# Minibinder design review: itaconyl-CoA hydratase

The target is itaconyl-CoA hydratase from Sphingomonadaceae.

Target sequence: MSEVVYFEDVSVGDTIHFGPLSVSREEIIAFAAEYDPQPFHLSDEEAAATHFGSLSASGWQSTALFMKMFVAEMQKVQGRQEASLGAIGVDELRWLRPVRPGDTLRGMSEVIETKASRNRPEMGVVRTRVTMINQNDEPVMTMKPIALFRTRPA

Starting binder: SLKEAVRELLEAYENSKNSEEFAEASSEIFAKYAEDLIANKKIYILAFLYMTMVQSLMEAIEEGLPEEEIEQIGKSLNGVIKKLEEFLAQ

Predicted structure:
């Protein structure tokens, strides 16, 4: 039986590997049409005239796909998700390389800081460093998410 | 409720003067409604994306980035806001 993972159970250096997940042309176009309708995210012809060169995913899609993959990993281990209050933001988000149809994304999240909240003793803050790479081991995105975890009940 | 969480998150953007105020307000809202948000993956991912876009937009304005970049973040944010508003109207 797995125990609930509370804030006190999270240590600097802890890692979670996420992915792989393949990105389809249809997914790229659908996301962009709704959330980032730049021509170079919608068609190869439009992208050819830009520095992208061909259809590429919105950077925001890469960020959303991180969350999708990460939540899936957290849910594989009973008790791991139950004290998580979610990611509440990110620092230092960088989109380093275009993501193309057919690319496979994966990566690692490493805890770099944990800090108890003075004003809210029922929770603590966990900061991580995320690197997401493609099938050629080339970085496509880095960021430092900020997550909240419930502290252990008294 | 989940709808209250979404409504409060949308209001936090309207009521915050800068990225620091928004980050504080949004973290309080997530803490208050954590169980509701975690239970609904689709809304949770949208809320996460919303908060990230708002923070990026406010920081871009604060740093004086080119108007075109600020406008592009705003367009993406509007798309996510629309989805959250559709959820509230259900």
């Amino acid at each position: 039986m797995s125990e609930v993972v509370y804030f006190e159970d999270v240590s600097v250096g802890d890692t979670i590997h996420f992915g792989p997940l393949s990105v389809s042309r249809e997914e790229i176009i659908a996301f962009a049409a709704e959330y980032d309708p730049q021509p170079f995210h919608l068609s190869d012809e439009e992208a050819a005239a830009t520095h992208f060169g061909s259809l590429s995913a919105s950077g925001w899609q890469s960020t959303a796909l991180f969350m999708k993959m990460f939540v899936a990993e957290m849910q594989k281990v009973q008790g791991r998700q139950e004290a998580s209050l979610g990611a509440i933001g990110v620092d230092e988000l960088r989109w380093l390389r275009p993501v193309r149809p057919g690319d496979t994304l994966r990566g690692m999240s490493e805890v770099i800081e944990t800090k108890a909240s003075r004003n809210r003793p029922e929770m603590g803050v966990v900061r991580t460093r995320v690197t997401m790479i493609n099938q050629n081991d080339e970085p496509v995105m880095t960021m430092k998410p900020i997550a909240l975890f419930r502290t252990r009940p008294a | 409720s989940l709808k209250e969480a979404v409504r409060e998150l949308l209001e936090a953007y309207e009521n915050s003067k800068n990225s620091e105020e928004f980050a504080e307000a949004s973290s309080e809202i997530f803490a208050k409604y954590a169980e509701d948000l975690i239970a609904n993956k689709k809304i949770y991912i949208l809320a996460f994306l919303y908060m990230t876009m708002v923070q990026s937009l406010m920081e871009a304005i604060e740093e004086g980035l080119p108007e075109e970049e600020i406008e592009q973040i705003g367009k993406s944010l509007n798309g996510v806001i629309k989805k959250l508003e559709e959820f509230l109207a259900q």

Every structure and outcome here comes from a computer prediction, with nothing measured in a laboratory.

## Binder helices 2 and 4

The first step pairs A31D in binder helix 2 with I73V in helix 4, and predicted binding is weaker than for the starting design. Originally A31 rests against target M123 and I73 against target W60. The variant cannot be placed reliably, so its new contacts are unknown. A charge beside a methionine could be costly, as could a shorter side chain beside the tryptophan, but the two effects cannot be separated. Neither swap is kept.

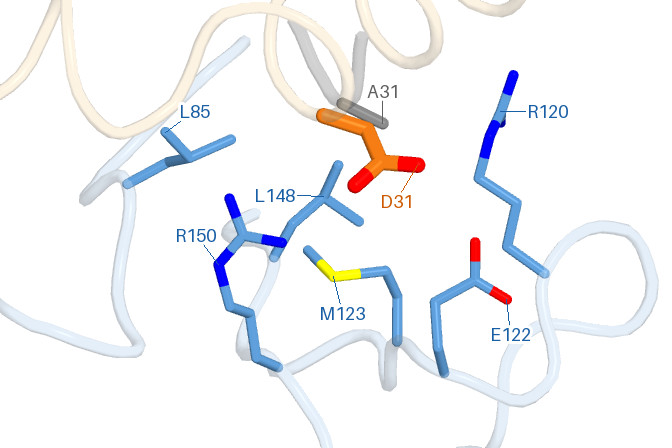
A31D near target L85, R120, M123 and L148, with the old side chain in gray, the new one in orange and target residues in blue. Dashes in these pictures mark polar contacts in a single prediction; only those that persist from model to model count as bonds in the text.

Q72R, in helix 4, leaves predicted binding essentially unchanged. The glutamine lies against Q38 in a target loop, whereas the arginine only grazes it. That contact seems to contribute little, and the starting design remains the best design so far.

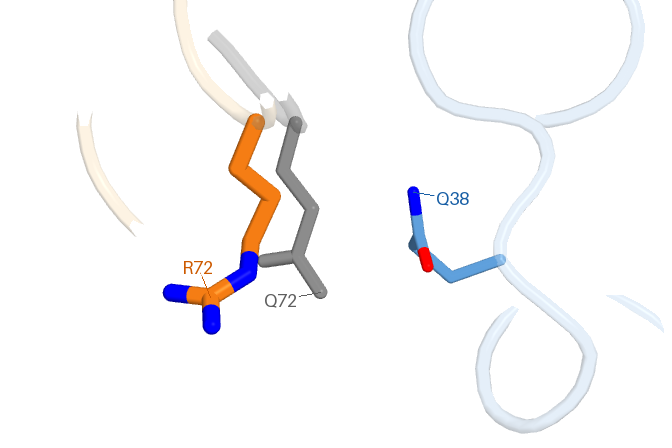
Q72R beside target Q38.

## The target loop around E82 and S84

With I38K in helix 2, predicted binding is much stronger. The isoleucine only brushes target Q81, S84 and L85, while the lysine hydrogen-bonds to the backbone of Q81, E82 and S84. Its long, flexible side chain ends in an amino group well suited to exposed backbone carbonyls, which probably outweighs having the positive target R150 nearby.

Elsewhere, binder L49 gains contact with target W60 and binder Q55 bonds to the backbone of target V90, although binder K41 loses contact with target V71. I38K is carried forward.

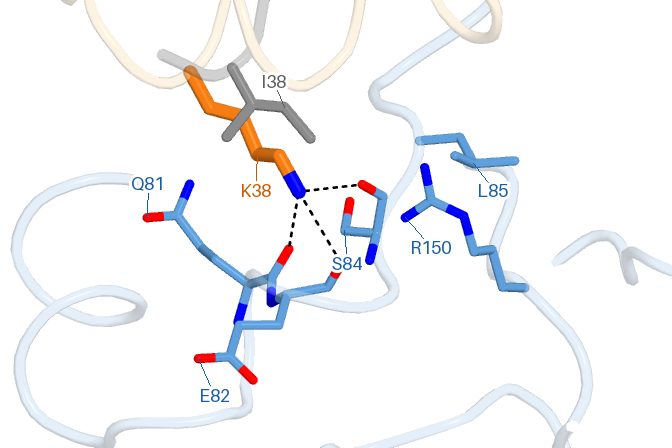
I38K among target Q81, E82, S84, L85 and R150.

The next step combines A31S with the reversal K38I, and the calculation disfavors it. Position 31 goes from a light touch on target L85 to a backbone hydrogen bond with target R120. The restored isoleucine leans on L85 but cannot make the lysine's hydrogen bonds, and binder L49 loses target W60 again. Given the previous step, removing the lysine is the likely cause, though the serine's own effect is unknown. The best design so far keeps A31 and K38.

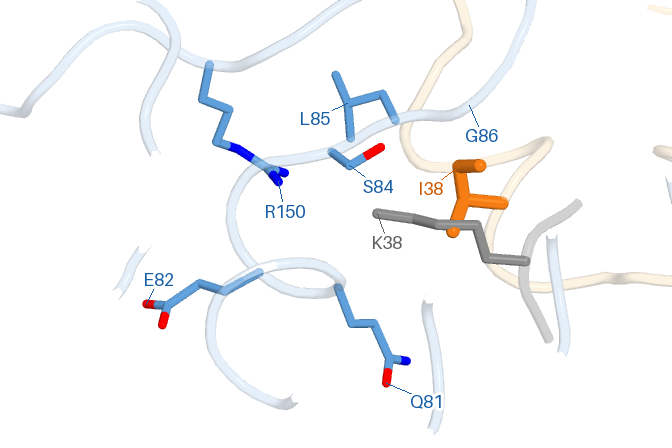
K38I beside target Q81, E82, S84, L85 and R150.

## The surface around target M67, W60 and Y35

F48M in helix 3, together with S76D in helix 4, has a strongly negative predicted effect. In the best design so far, F48 sits against target M67, A87 and V90, and S76 nestles against target W60 while hydrogen-bonding to it and to target D36. No dependable complex emerges for the variant. Methionine gives up the ring's broad hydrophobic face, and aspartate would bring a negative charge close to D36. Either could account for the loss, and both are dropped.

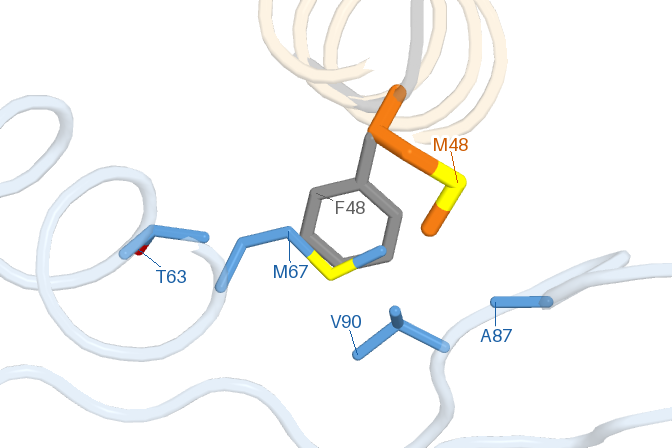
F48M, with the variant laid onto the earlier design's pose, near target T63, M67, A87 and V90.

S76Y on its own underperforms badly in silico, again leaving the binder without a trustworthy placement. Tyrosine keeps a hydroxyl but carries it at the far end of a large ring. The likely explanation is that the space beside target D36 and W60 suits a small polar residue and cannot take that bulk. S76 stays.

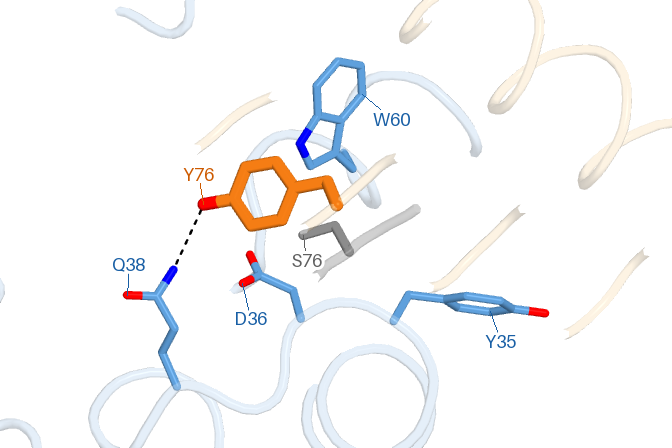
S76Y among target Y35, D36, Q38 and W60.

Predicted binding is far weaker with L49F in helix 3. The leucine fits among target F31, W60, T63 and A64, and with phenylalanine the prediction no longer settles on a credible complex. Although both residues are hydrophobic, the larger, rigid ring is probably too much for this pocket.

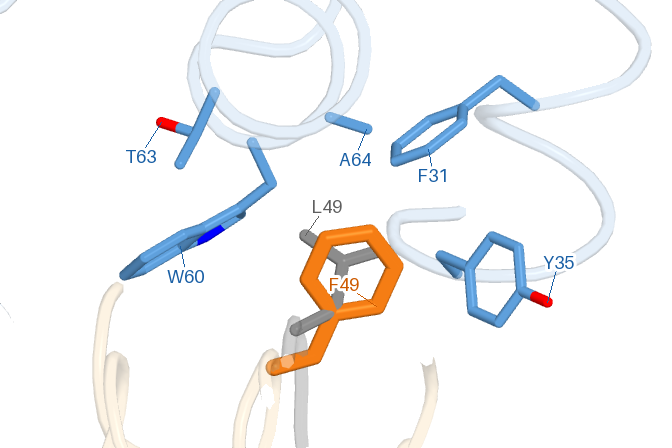
L49F near target F31, Y35, W60, T63 and A64.

L49I is also disfavored by the calculation, though less severely. Isoleucine retains target T63 and A64 but loses both aromatic partners, F31 and W60, and binder S76 loses its hydrogen bond and contact with W60. Isoleucine matches leucine in size but branches closer to the backbone, so this pocket appears to select for shape as well as hydrophobicity. L49 is retained.

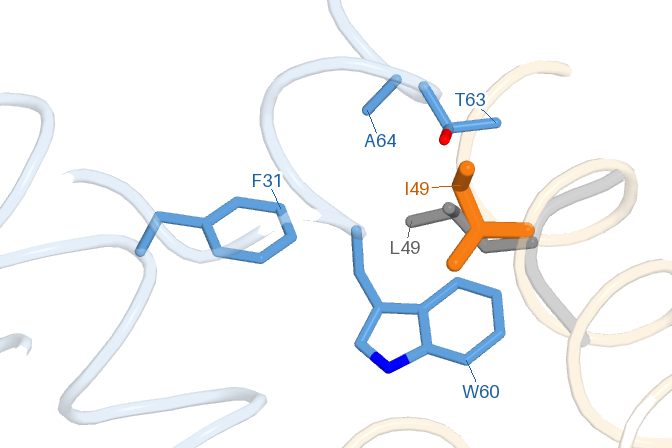
L49I with target F31, W60, T63 and A64.

One helical turn along, M53L makes predicted binding much weaker. The methionine lies against target W60, and the leucine variant yields no reliable arrangement to inspect. Plausibly, an unbranched, flexible side chain can follow the face of the tryptophan ring in a way that leucine cannot. The methionine remains.

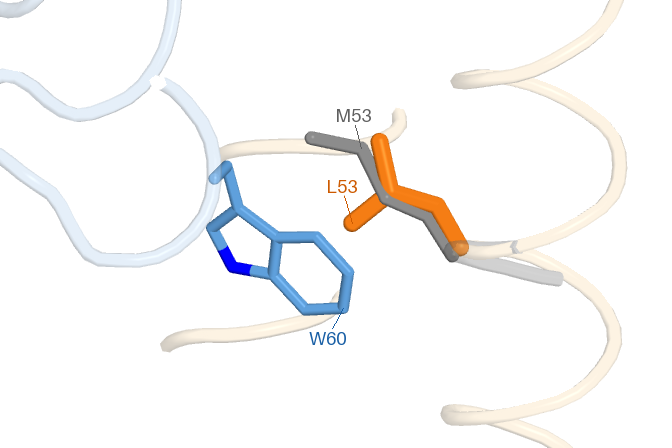
M53L next to target W60.

The predicted effect of V80L in helix 4 is neutral. Both side chains rest on target Y35. Binder K41 regains target V71, while binder L46 loses target Y35, binder T52 loses target W60, and binder S76 loses its hydrogen bond to W60. Position 80 seems to tolerate either aliphatic residue, and the valine is kept.

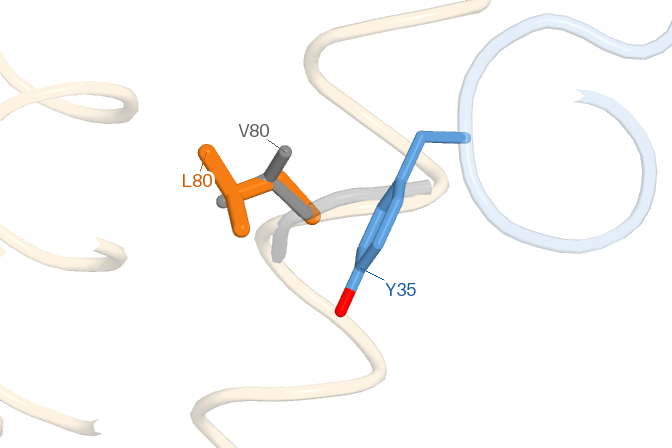
V80L against target Y35.

## Target L85 to I88 and the turn between binder helices 2 and 3

A34G in helix 2 outperforms the best design so far by a wide margin in silico. The alanine presses against target L85, whereas glycine hardly reaches it, so the explanation probably lies in the surroundings. Binder F30 gains target G86, binder K41 regains target V71, and binder F48 extends to target M143. Meanwhile, binder L46 loses target Y35, and binder S76 loses its hold on target W60.

Glycine usually destabilizes a helix, but removing the methyl group here may let the binder settle better against the target loop. A34G joins I38K in the design.

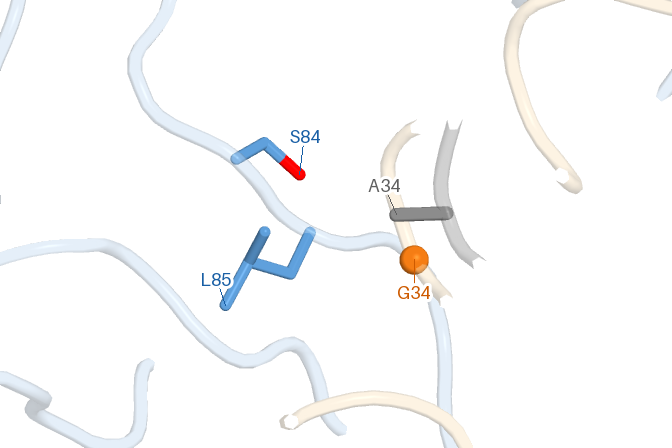
A34G beside target S84 and L85.

A39G, further along helix 2, makes no appreciable difference to predicted binding. Neither residue makes a lasting contact with the target. This suggests that the gain at position 34 reflects local fit more than a general benefit of glycine in this helix. A39 stays.

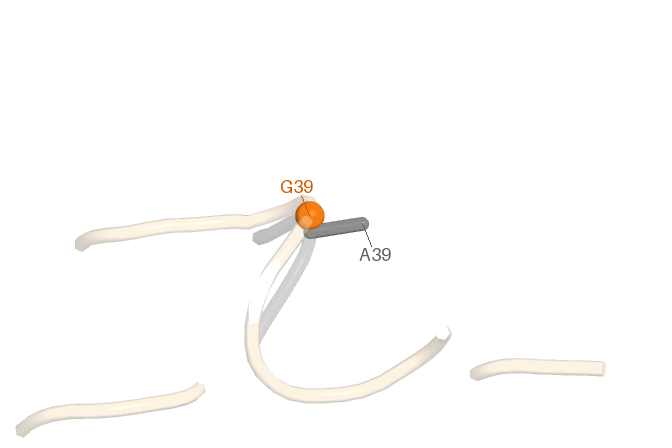
A39G, with no target residue close enough to be drawn.

The calculation favors the next pair, F30Y in helix 2 and K42D in helix 3. Tyrosine keeps the phenylalanine's contacts with target G86 and I88, and position 42 stays clear of the target with either charge. Nearby, binder E35 comes to rest on target L85, and binder K38 picks up a hydrogen bond to the backbone of target E82.

The contacts at the swapped positions do not explain the gain. A small shift of helix 2 or the change in overall charge could contribute, but neither swap is tested alone. Both are carried forward.

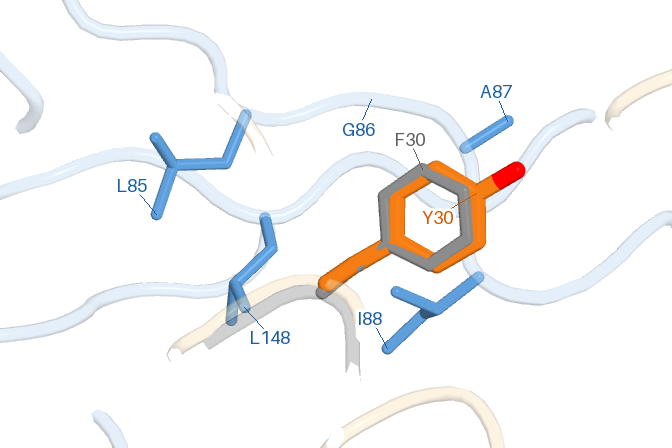
F30Y near target L85, G86, A87, I88 and L148.

## Contacts with target V71, K68, Y35 and E34

Combining K41S in helix 3 with S76R in helix 4 gives much weaker predicted binding. K41 lies along target V71, and the shorter serine only skims V71 and Q75. Position 76 trades a hydrogen bond to the backbone of target Y35 for contact and a salt bridge with target D36. Binder I45 gains target A64 and binder L46 gains target Y35, but binder L49 loses A64 and binder Q72 loses target Q38.

The new salt bridge is not enough to rescue the pair. Crowding at position 76 would fit the tyrosine result, although shortening K41 may also matter. Neither swap is adopted.

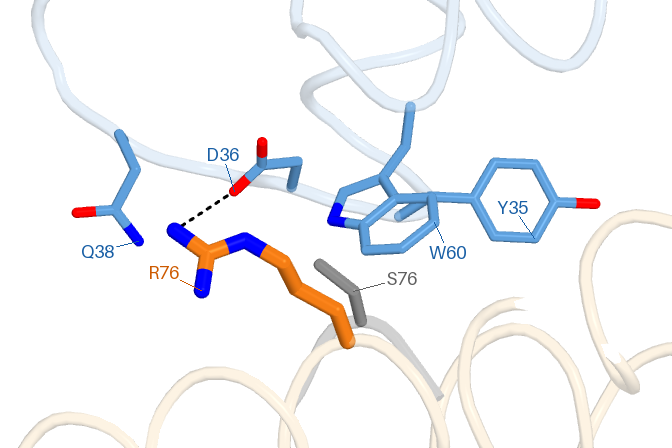
S76R among target Y35, D36, Q38 and W60.

I45L with L46K, both in helix 3, underperforms in silico. Position 45 still meets target M67 and K68, and position 46 still makes only glancing contact with target Y35, so the contacts offer no clear explanation. The altered branching at 45 or the new charge at 46 might disturb how the helix sits. The best design so far is unchanged.

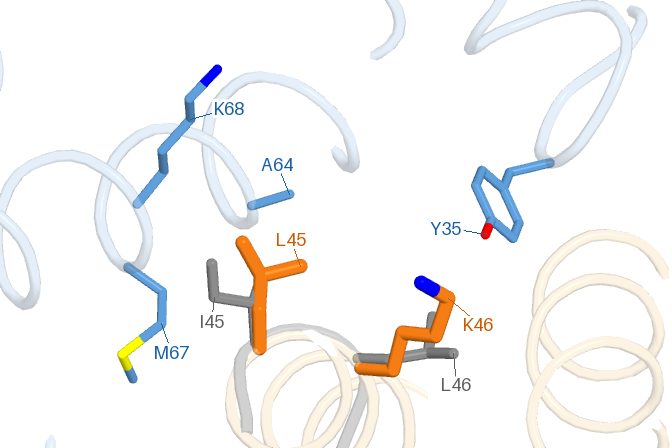
I45L and L46K near target Y35, A64, M67 and K68.

With G79A in helix 4, predicted binding holds about level. Glycine is only marginally in touch with target E34 and Y35, while the added methyl group meets Y35 directly. Elsewhere, binder T52 loses target V90. There appears to be room for alanine but no net benefit, so G79 is kept.

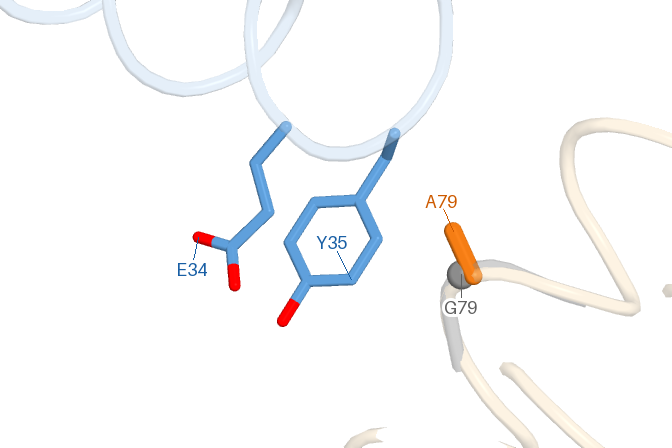
G79A beside target E34 and Y35.

The predicted effect of K41Y together with K83I is negative. Tyrosine preserves the contact with target V71. In helix 4, isoleucine still lies against target E34 and Y35 but cannot form the lysine's salt bridge to E34. Binder F48 gains target T63 and binder Q72 hydrogen-bonds to target Q38, without making up the difference. The lost charge pair is a plausible cause, though the tyrosine may share responsibility. Both lysines stay.

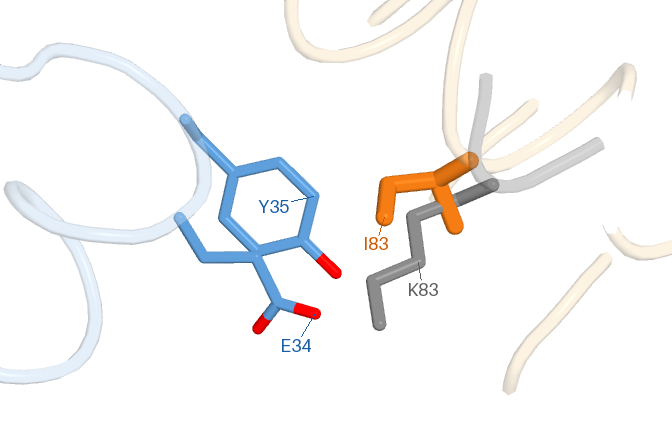
K83I beside target E34 and Y35.

I45V in helix 3 is neither favored nor disfavored by the calculation. Valine keeps the isoleucine's contacts with target M67 and K68 and adds target A64. A smaller residue with the same branching near the backbone seems acceptable here, but it brings no advantage and is not adopted.

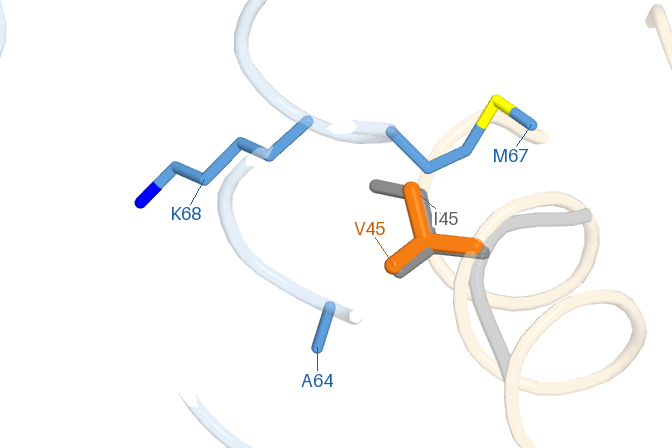
I45V near target A64, M67 and K68.

## The resulting design and what the target wants

The best design overall carries F30Y, A34G, I38K and K42D. Its predicted binding is much stronger than that of the starting design, and its interface is modelled with confidence.

Final binder: SLKEAVRELLEAYENSKNSEEFAEASSEIYAKYGEDLKANKDIYILAFLYMTMVQSLMEAIEEGLPEEEIEQIGKSLNGVIKKLEEFLAQ

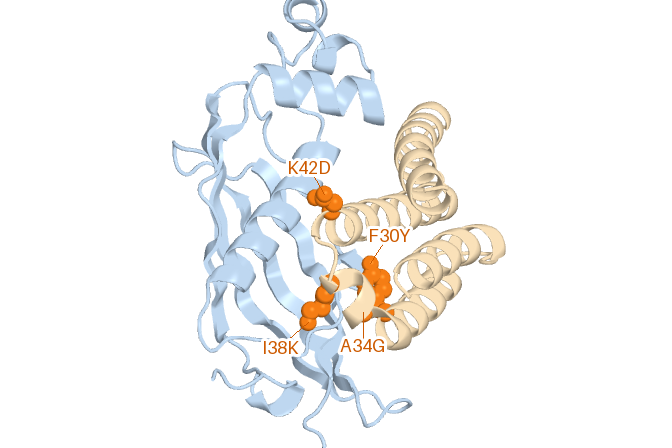
The whole final complex, with the target in pale blue, the binder in pale orange and the side chains that differ from the start as orange spheres.

The predictions favor a closely fitted hydrophobic center on binder helix 3. Leucine at 49 fills the pocket formed by target F31, W60, T63 and A64, and methionine at 53 lies against W60. Even conservative swaps are disfavored at both. Binder F48 spans target F66, M67, A87, V90 and M143 and is sensible to keep, though its replacement is tested only in a pair. Position 45, against target M67 and K68, accepts isoleucine or valine.

On helix 2, the two large predicted gains come from a lysine at 38, which bonds to the backbone of target E82 and S84, and a glycine at 34, beside target L85. An aromatic ring at 30 covers target G86 and I88, with Y30 favored in combination with D42.

On helix 4, the predictions favor a small polar serine at 76 and, less certainly, a lysine at 83 to pair with target E34. The swaps tried at 72, 79 and 80 change little. The things to avoid are extra bulk at 49 or 76, altered branching at 49 or 53, and loss of the lysine at 38. Charged residues at 76 and replacements for binder K41 also call for caution, since every paired swap that includes one is predicted to weaken binding.